# Varying a nanobody against a fission yeast histone methyltransferase

The starting design was a 123-residue nanobody seated against strands and loops of the *Schizosaccharomyces pombe* histone-lysine N-methyltransferase, H3 lysine-37 specific. All structures and binding effects here were computed rather than measured, and may be mistaken.

Target sequence: MRIPVIRSPLEIRDTERKGRGVFALEPIPAQTCIEISPVLMFSKEEYEQHGQYTVLNEYTYVWSEGKQGLALGLGSMFNHDRHPNVYWKKDNRNNYISYYTLREIKTNEELCISYGDHLWFEDEASSASRISPNEENEDFPLQNISL

Starting nanobody: EVQLLESGGGEVQPGGSLRLSCAASGFTVSSSLMSWYRQAPGKQREWVSVITNSGIIYYAESVKGRFTISRDNAKNTLYLQMSSLRAEDTAVYYCVRDSFGGDDDDDDDDDYWGQGTLVTVKP

Backbone model:
């Protein structure tokens, strides 16, 4: 099995509110594949017995049958935002995740993916309000959503 | 089975308007990442617009302010309202369902393309 390694003009930077994030060094066109992350898979049993008690619990993607996947490379470094500019596609056969820009990306713009609608599905969604990154979501834990 | 059927293309004068429709079956438009692409004769395919399942919308810079993507969930239909049309908008327009993100194990990570509808803006 072969998974392409792509080189995109990206870097990881510290942020004040979300920890580390991924940022564009140059403009990037819309619909561009910017990362292909191989996935390190944990069985349900291994994760329940060990992985969930480590910092891994903050970075893994939920997979089928109770498995958890750690996206290697940049895949676990993207922050989440309700207004994402990156979407992702699983390849379940080859265990990787591809990340694509939703629109044109400006230099120095942070690249964010969506948490999805799982947090909004609870009763908070019926009274949903926009939460600015500066005011309401600075302690928003990533591991509380399913990707 | 997934099907996408575009309609609404035709000939129009510069500055005119057209509305393209994409009737979908075999999946739910409102649960999908849906896009419009176009391809002019002898050119590479070009992304035009996207609407995500959560309703976030983006446009290519070349069409921003002139085109509007929308969907009608009751009719399971995607639309592209085009106004202020120019000669460079002449192309075959395609409705596309992009792959979903998620933890689903099925083979539904393929993109699906309609057959296209021709838009001609006369000089």

Numbering runs sequentially along each chain, without an antibody scheme. The nanobody's framework residue Trp47 rested on target Ala30, Gln31 and Arg103. Among its binding loops, CDR1 placed Leu33 on target Tyr87, while CDR2 set Thr52, Ile56 and Tyr58 against target His83, Pro84, Leu102 and Arg103. In CDR3, Gly101 hydrogen-bonded backbone to backbone with target Trp88, Asp111 formed a salt bridge with target Lys89, and Asp109 lay near the similarly charged target Asp91.

Each mutant was compared with the parent sequence, meaning the best design up to that point.

## CDR3 and the target strand

Under glycine 102 to isoleucine and aspartate 105 to histidine, predicted binding was slightly worse. Gly102 had grazed target Trp88, Lys90 and Leu147, whereas Ile102 packed against target Trp120 in a shifted pose. His105 lost a faint contact with target Asn92. The move took CDR2 packing away from target Leu102 and His83, which may have outweighed the gains.

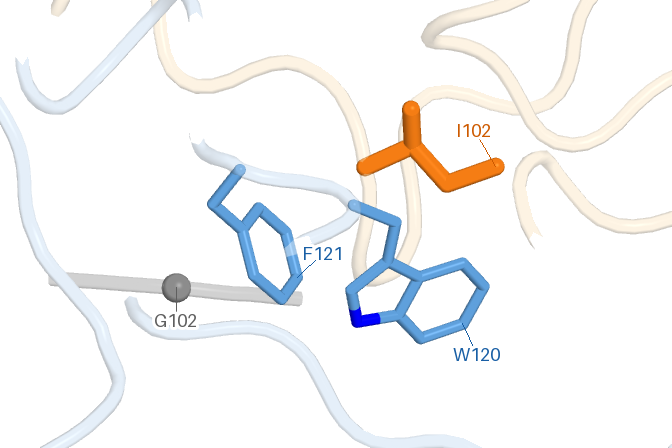
Glycine 102 to isoleucine near target Trp120 and Phe121, with the old binder overlaid on the new pose, the old residue gray, the new orange and the target's residues blue. Dashes in these pictures mark polar contacts in a single prediction; the discussion ignores those that don't recur across predictions.

On the matter of glycine 101 to valine and aspartate 103 to asparagine, predicted binding improved. Neither new residue held a steady contact, and the backbone bond to target Trp88 disappeared, so local contacts did not explain the gain. The pose shifted, however, easing Asp109 away from target Asp91 and giving Asp98 a backbone hydrogen bond with target Lys89. Reduced repulsion may have helped. This mutant became the parent sequence.

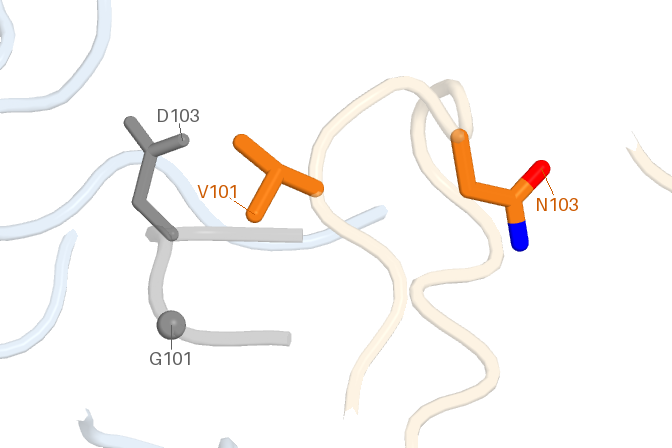
Glycine 101 to valine and aspartate 103 to asparagine, overlaid in the new pose, with no target residue near enough to draw.

When it came to aspartate 98 to glutamine, valine 101 back to glycine and aspartate 109 to leucine, modelled binding got slightly better. Asp98 had contacted target Tyr87 and Lys89; the longer, neutral Gln98 hydrogen-bonded to target Gln31 and Tyr87. As the pose adjusted, Gly101 recovered its bond with target Trp88. Position 109 moved from target Lys89 to Asp91, a neighbour that leucine would not repel. All three substitutions were carried forward.

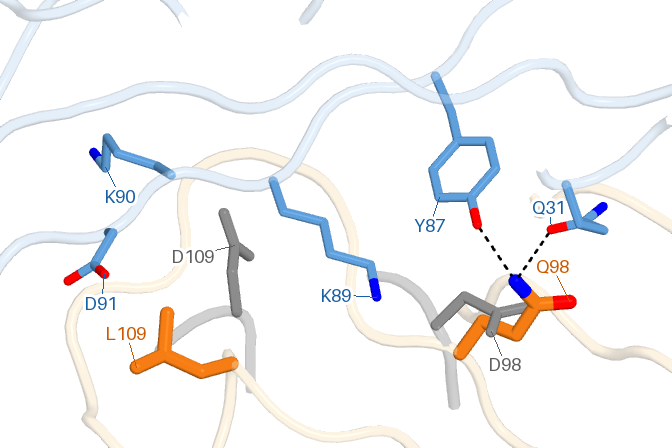
Aspartate 98 to glutamine and aspartate 109 to leucine, with target Gln31, Tyr87, Lys89 and Asp91.

## CDR1 and CDR2 alongside CDR3

With leucine 33 to isoleucine and glycine 102 to valine, the modelled complex seemed about as tightly bound. Ile33 preserved the packing on target Tyr87. Val102 went beyond glycine's light contacts, making backbone bonds with target Lys90 and Asn92 and leaning on target Phe121 and Glu122. The altered pose lost the Gln98 hydrogen bonds and Ile56 packing, perhaps an even trade, and the parent sequence stayed.

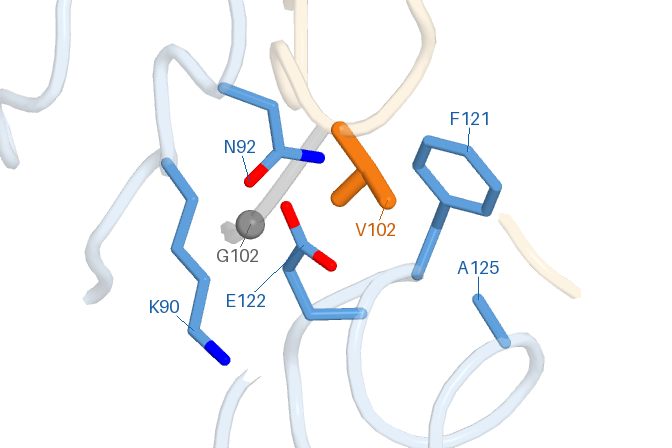
Glycine 102 to valine, overlaid in the new pose, with target Lys90, Asn92, Phe121 and Glu122.

In the presence of isoleucine 56 to serine and aspartate 106 to tyrosine, predicted binding appeared diminished. The pose moved, and position 56 exchanged packing on target His83 for a hydrogen bond to target Arg130. Tyr106 reached target Asp91, where aspartate had lacked a steady partner. Exposed hydrogen bonds compete with water, so the new one may have repaid little of the lost hydrophobic contact.

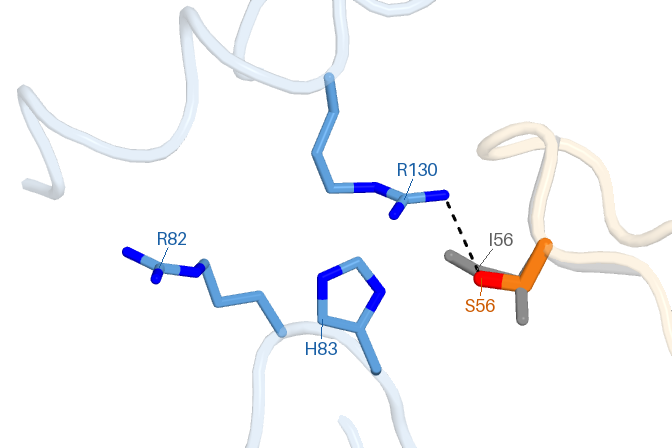
Isoleucine 56 to serine, overlaid in the new pose, with target Arg82, His83 and Arg130.

## CDR3 around the target's Tyr87 and Trp88

Under phenylalanine 100 to tryptophan and asparagine 103 to methionine, computed binding was essentially unaffected. Phe100 had rested on target Tyr87, and in a shifted pose the larger ring also reached target Trp88 and Gly116. Position 103 swapped a glancing contact with target Lys90 for one with target Asp117. The added packing brought no clear benefit.

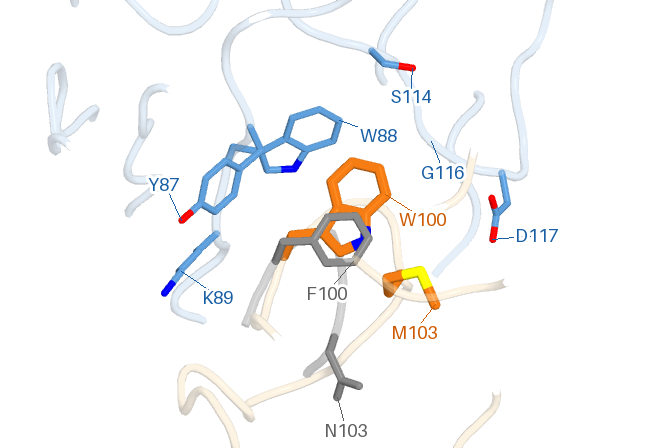
Phenylalanine 100 to tryptophan and asparagine 103 to methionine, with target Tyr87, Trp88, Gly116 and Asp117.

As for threonine 52 to isoleucine, phenylalanine 100 to tryptophan and asparagine 103 to glycine, predicted binding hardly changed. Ile52 kept target Leu102 and added target Pro84, while Gly103 turned a light touch on target Lys90 into a backbone bond. Trp100 only skimmed target Tyr87 and its neighbours, possibly offsetting those gains. The parent sequence was retained.

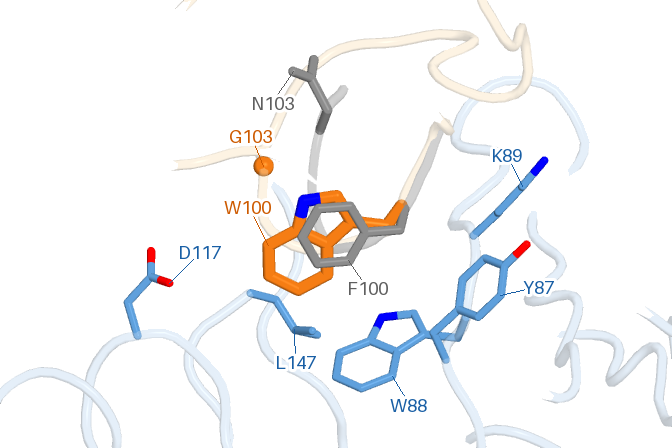
Phenylalanine 100 to tryptophan and asparagine 103 to glycine, with target Tyr87, Trp88, Lys89 and Asp117.

When it came to serine 99 to proline and asparagine 103 to aspartate, modelled binding got worse. Ser99 had packed against target Lys89, which Pro99 merely brushed. Asp103 left target Lys90 for a backbone bond with target His118. The rearrangement separated Trp47 from target Arg103 and Phe100 from target Tyr87, and broke the Gln98 bond to target Gln31, plausibly explaining the decline.

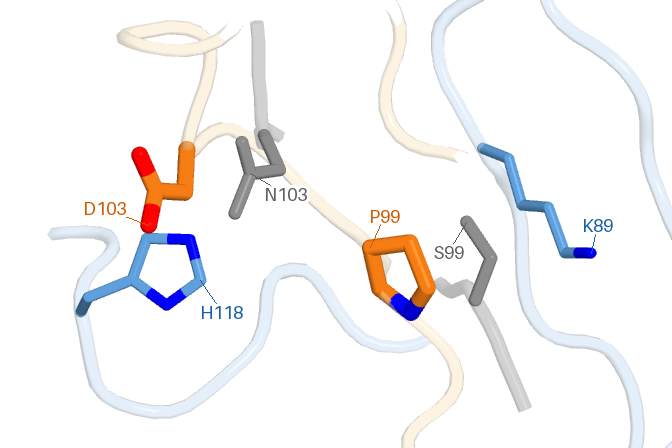
Serine 99 to proline and asparagine 103 to aspartate, with target Lys89 and His118.

## The CDR2 patch and the middle of CDR3

With tyrosine 58 to threonine, serine 99 to valine and glycine 102 to alanine, the modelled complex seemed far more loosely bound. No reliable pose emerged, so the new contacts were unknown. Previously, Ser99 had met target Lys89 and Gly102 had grazed target Trp88 and Lys90. Tyr58 had hydrogen-bonded to the backbone of target Pro84 while covering target Leu102 and Arg103. Threonine is probably too short to do both, though its effect was not isolated.

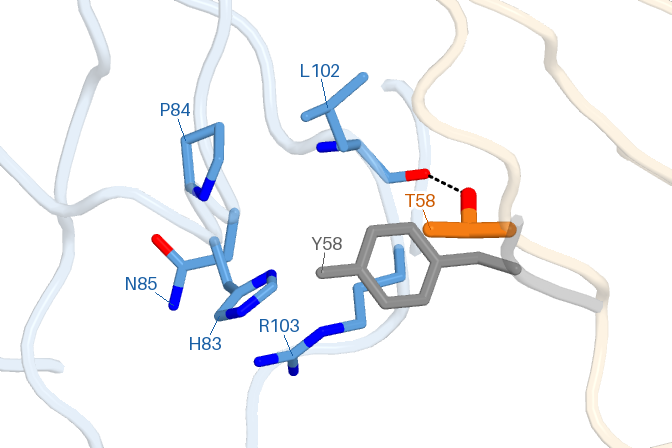
Tyrosine 58 to threonine, with target His83, Pro84, Leu102 and Arg103.

In the presence of glycine 102 to proline and asparagine 103 to aspartate, predicted binding appeared unaffected. Both positions progressed from faint contact with target Lys90 to backbone bonds, and Pro102 settled against target Trp88. Leu109 came off target Asp91, perhaps cancelling the benefit. Neither substitution was kept.

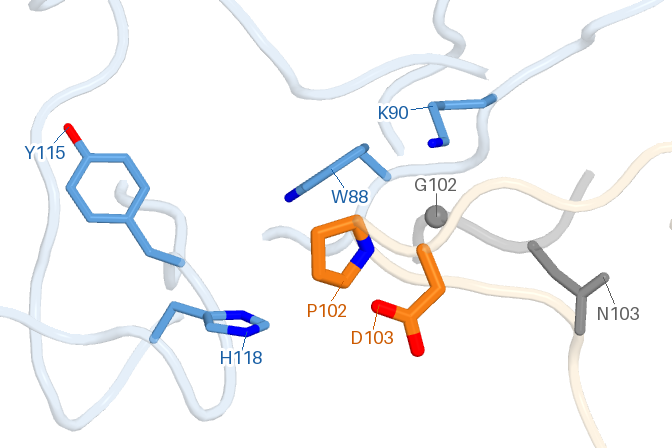
Glycine 102 to proline and asparagine 103 to aspartate, with target Trp88, Lys90, Tyr115 and His118.

Under valine 50 to leucine and aspartate 104 to serine, computed binding was worse. Leu50 pressed on target Leu102, which valine had scarcely reached, and Ser104 replaced aspartate's hydrogen bond to target Asn92 with a backbone one. In the shifted pose, Thr52 left target Leu102, and target Lys89 lost both Ser99 and the Asp111 salt bridge. Closer packing at one spot apparently came at a greater cost elsewhere.

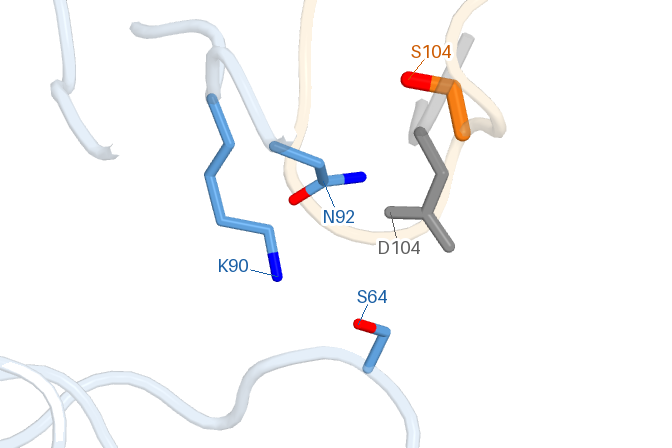
Aspartate 104 to serine, with target Ser64, Lys90 and Asn92.

## The loop facing the target's Trp88 and Lys89

On the matter of serine 99 to proline and phenylalanine 100 to tryptophan, predicted binding improved slightly. The pose shifted, with Pro99 maintaining the packing on target Lys89 and position 100 moving from target Tyr87 to Trp88. Proline restricts the backbone and may have positioned the larger ring. Earlier mutants carrying either substitution without the other had not improved, suggesting that context mattered. This pair entered the parent sequence.

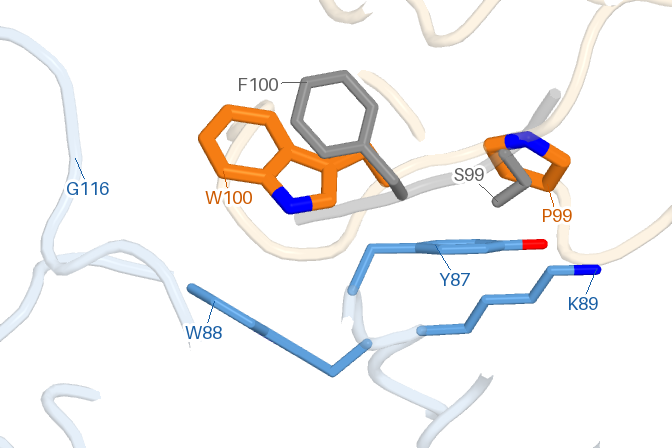
Serine 99 to proline and phenylalanine 100 to tryptophan, with target Tyr87, Trp88 and Lys89.

When it came to serine 54 to tyrosine, glycine 101 to isoleucine and aspartate 104 to leucine, modelled binding got far worse. Tyr54 and Leu104 firmed up marginal contacts with target Asp117 and Ser146, respectively. Ile101 packed among target Trp88, Tyr115 and nearby residues, but in the new pose target Trp88 lost its backbone bond to position 101 and its contact with Trp100. Since an improved mutant with Val101 had also lacked that bond, the combined bulk seemed a likelier cause.

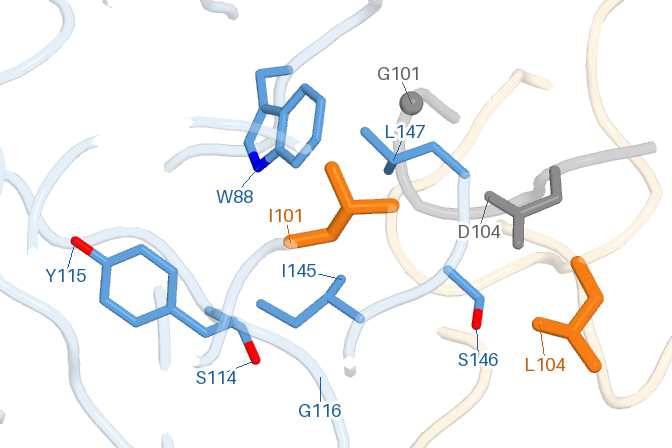
Glycine 101 to isoleucine and aspartate 104 to leucine, with target Trp88, Tyr115, Ile145, Ser146 and Leu147.

With glutamine 98 to asparagine, tryptophan 100 to phenylalanine and glycine 102 to valine, the predicted complex seemed far more loosely bound. The shorter Asn98 lost the hydrogen bonds to target Gln31 and Tyr87. As the pose changed, position 100 left target Trp88 for Phe121, and Val102 replaced glycine's light contacts with packing on target Trp63, Trp88 and Lys90. Val102 and the loss of those bonds had been tolerated before, so the combination may have been responsible.

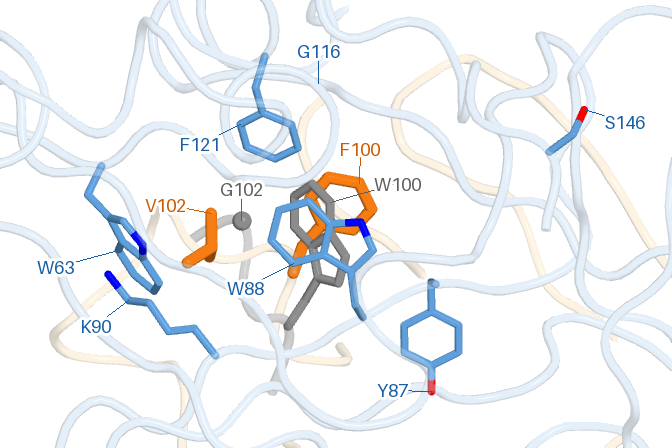
Tryptophan 100 to phenylalanine and glycine 102 to valine, overlaid in the new pose, with target Trp63, Trp88, Lys90 and Phe121.

## The whole interface

The best design in the series differed from the start by Gln98, Pro99, Trp100, Asn103 and Leu109. It was predicted to bind far better than the starting nanobody, with a confidently modelled interface.

Final nanobody: EVQLLESGGGEVQPGGSLRLSCAASGFTVSSSLMSWYRQAPGKQREWVSVITNSGIIYYAESVKGRFTISRDNAKNTLYLQMSSLRAEDTAVYYCVRQPWGGNDDDDDLDDYWGQGTLVTVKP

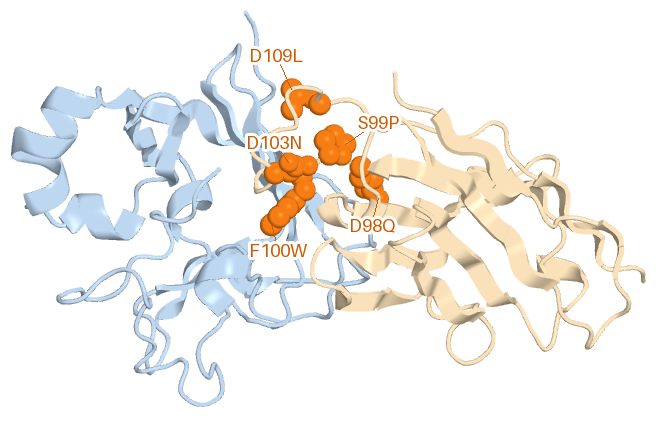
The final complex, with the target pale blue, the binder pale orange and side chains that differ from the start as orange spheres.

The predictions favored a binder that held two neighbouring surfaces. On the target's loops, they favored aromatic Trp47 and Tyr58 around target Arg103, supported by Thr52 on target Leu102 and hydrophobic Ile56 on target His83. Along the target's strand, they favored an aliphatic residue at binder position 33 and a long amide at 98 for target Tyr87, with Pro99 and Trp100 together against target Lys89 and Trp88. Gly101 supplied backbone pairing, acidic Asp111 met target Lys89, and uncharged Leu109 sat beside target Asp91. Binder position 103 accepted varied side chains.

Because substitutions always came in groups, these individual preferences remain inferences. The predictions argued against shrinking binder residues 56, 58 or 98, adding bulk at 54, 101 and 104 together, and gaining new contacts at the expense of those on the target's Tyr87, Trp88 and Lys89.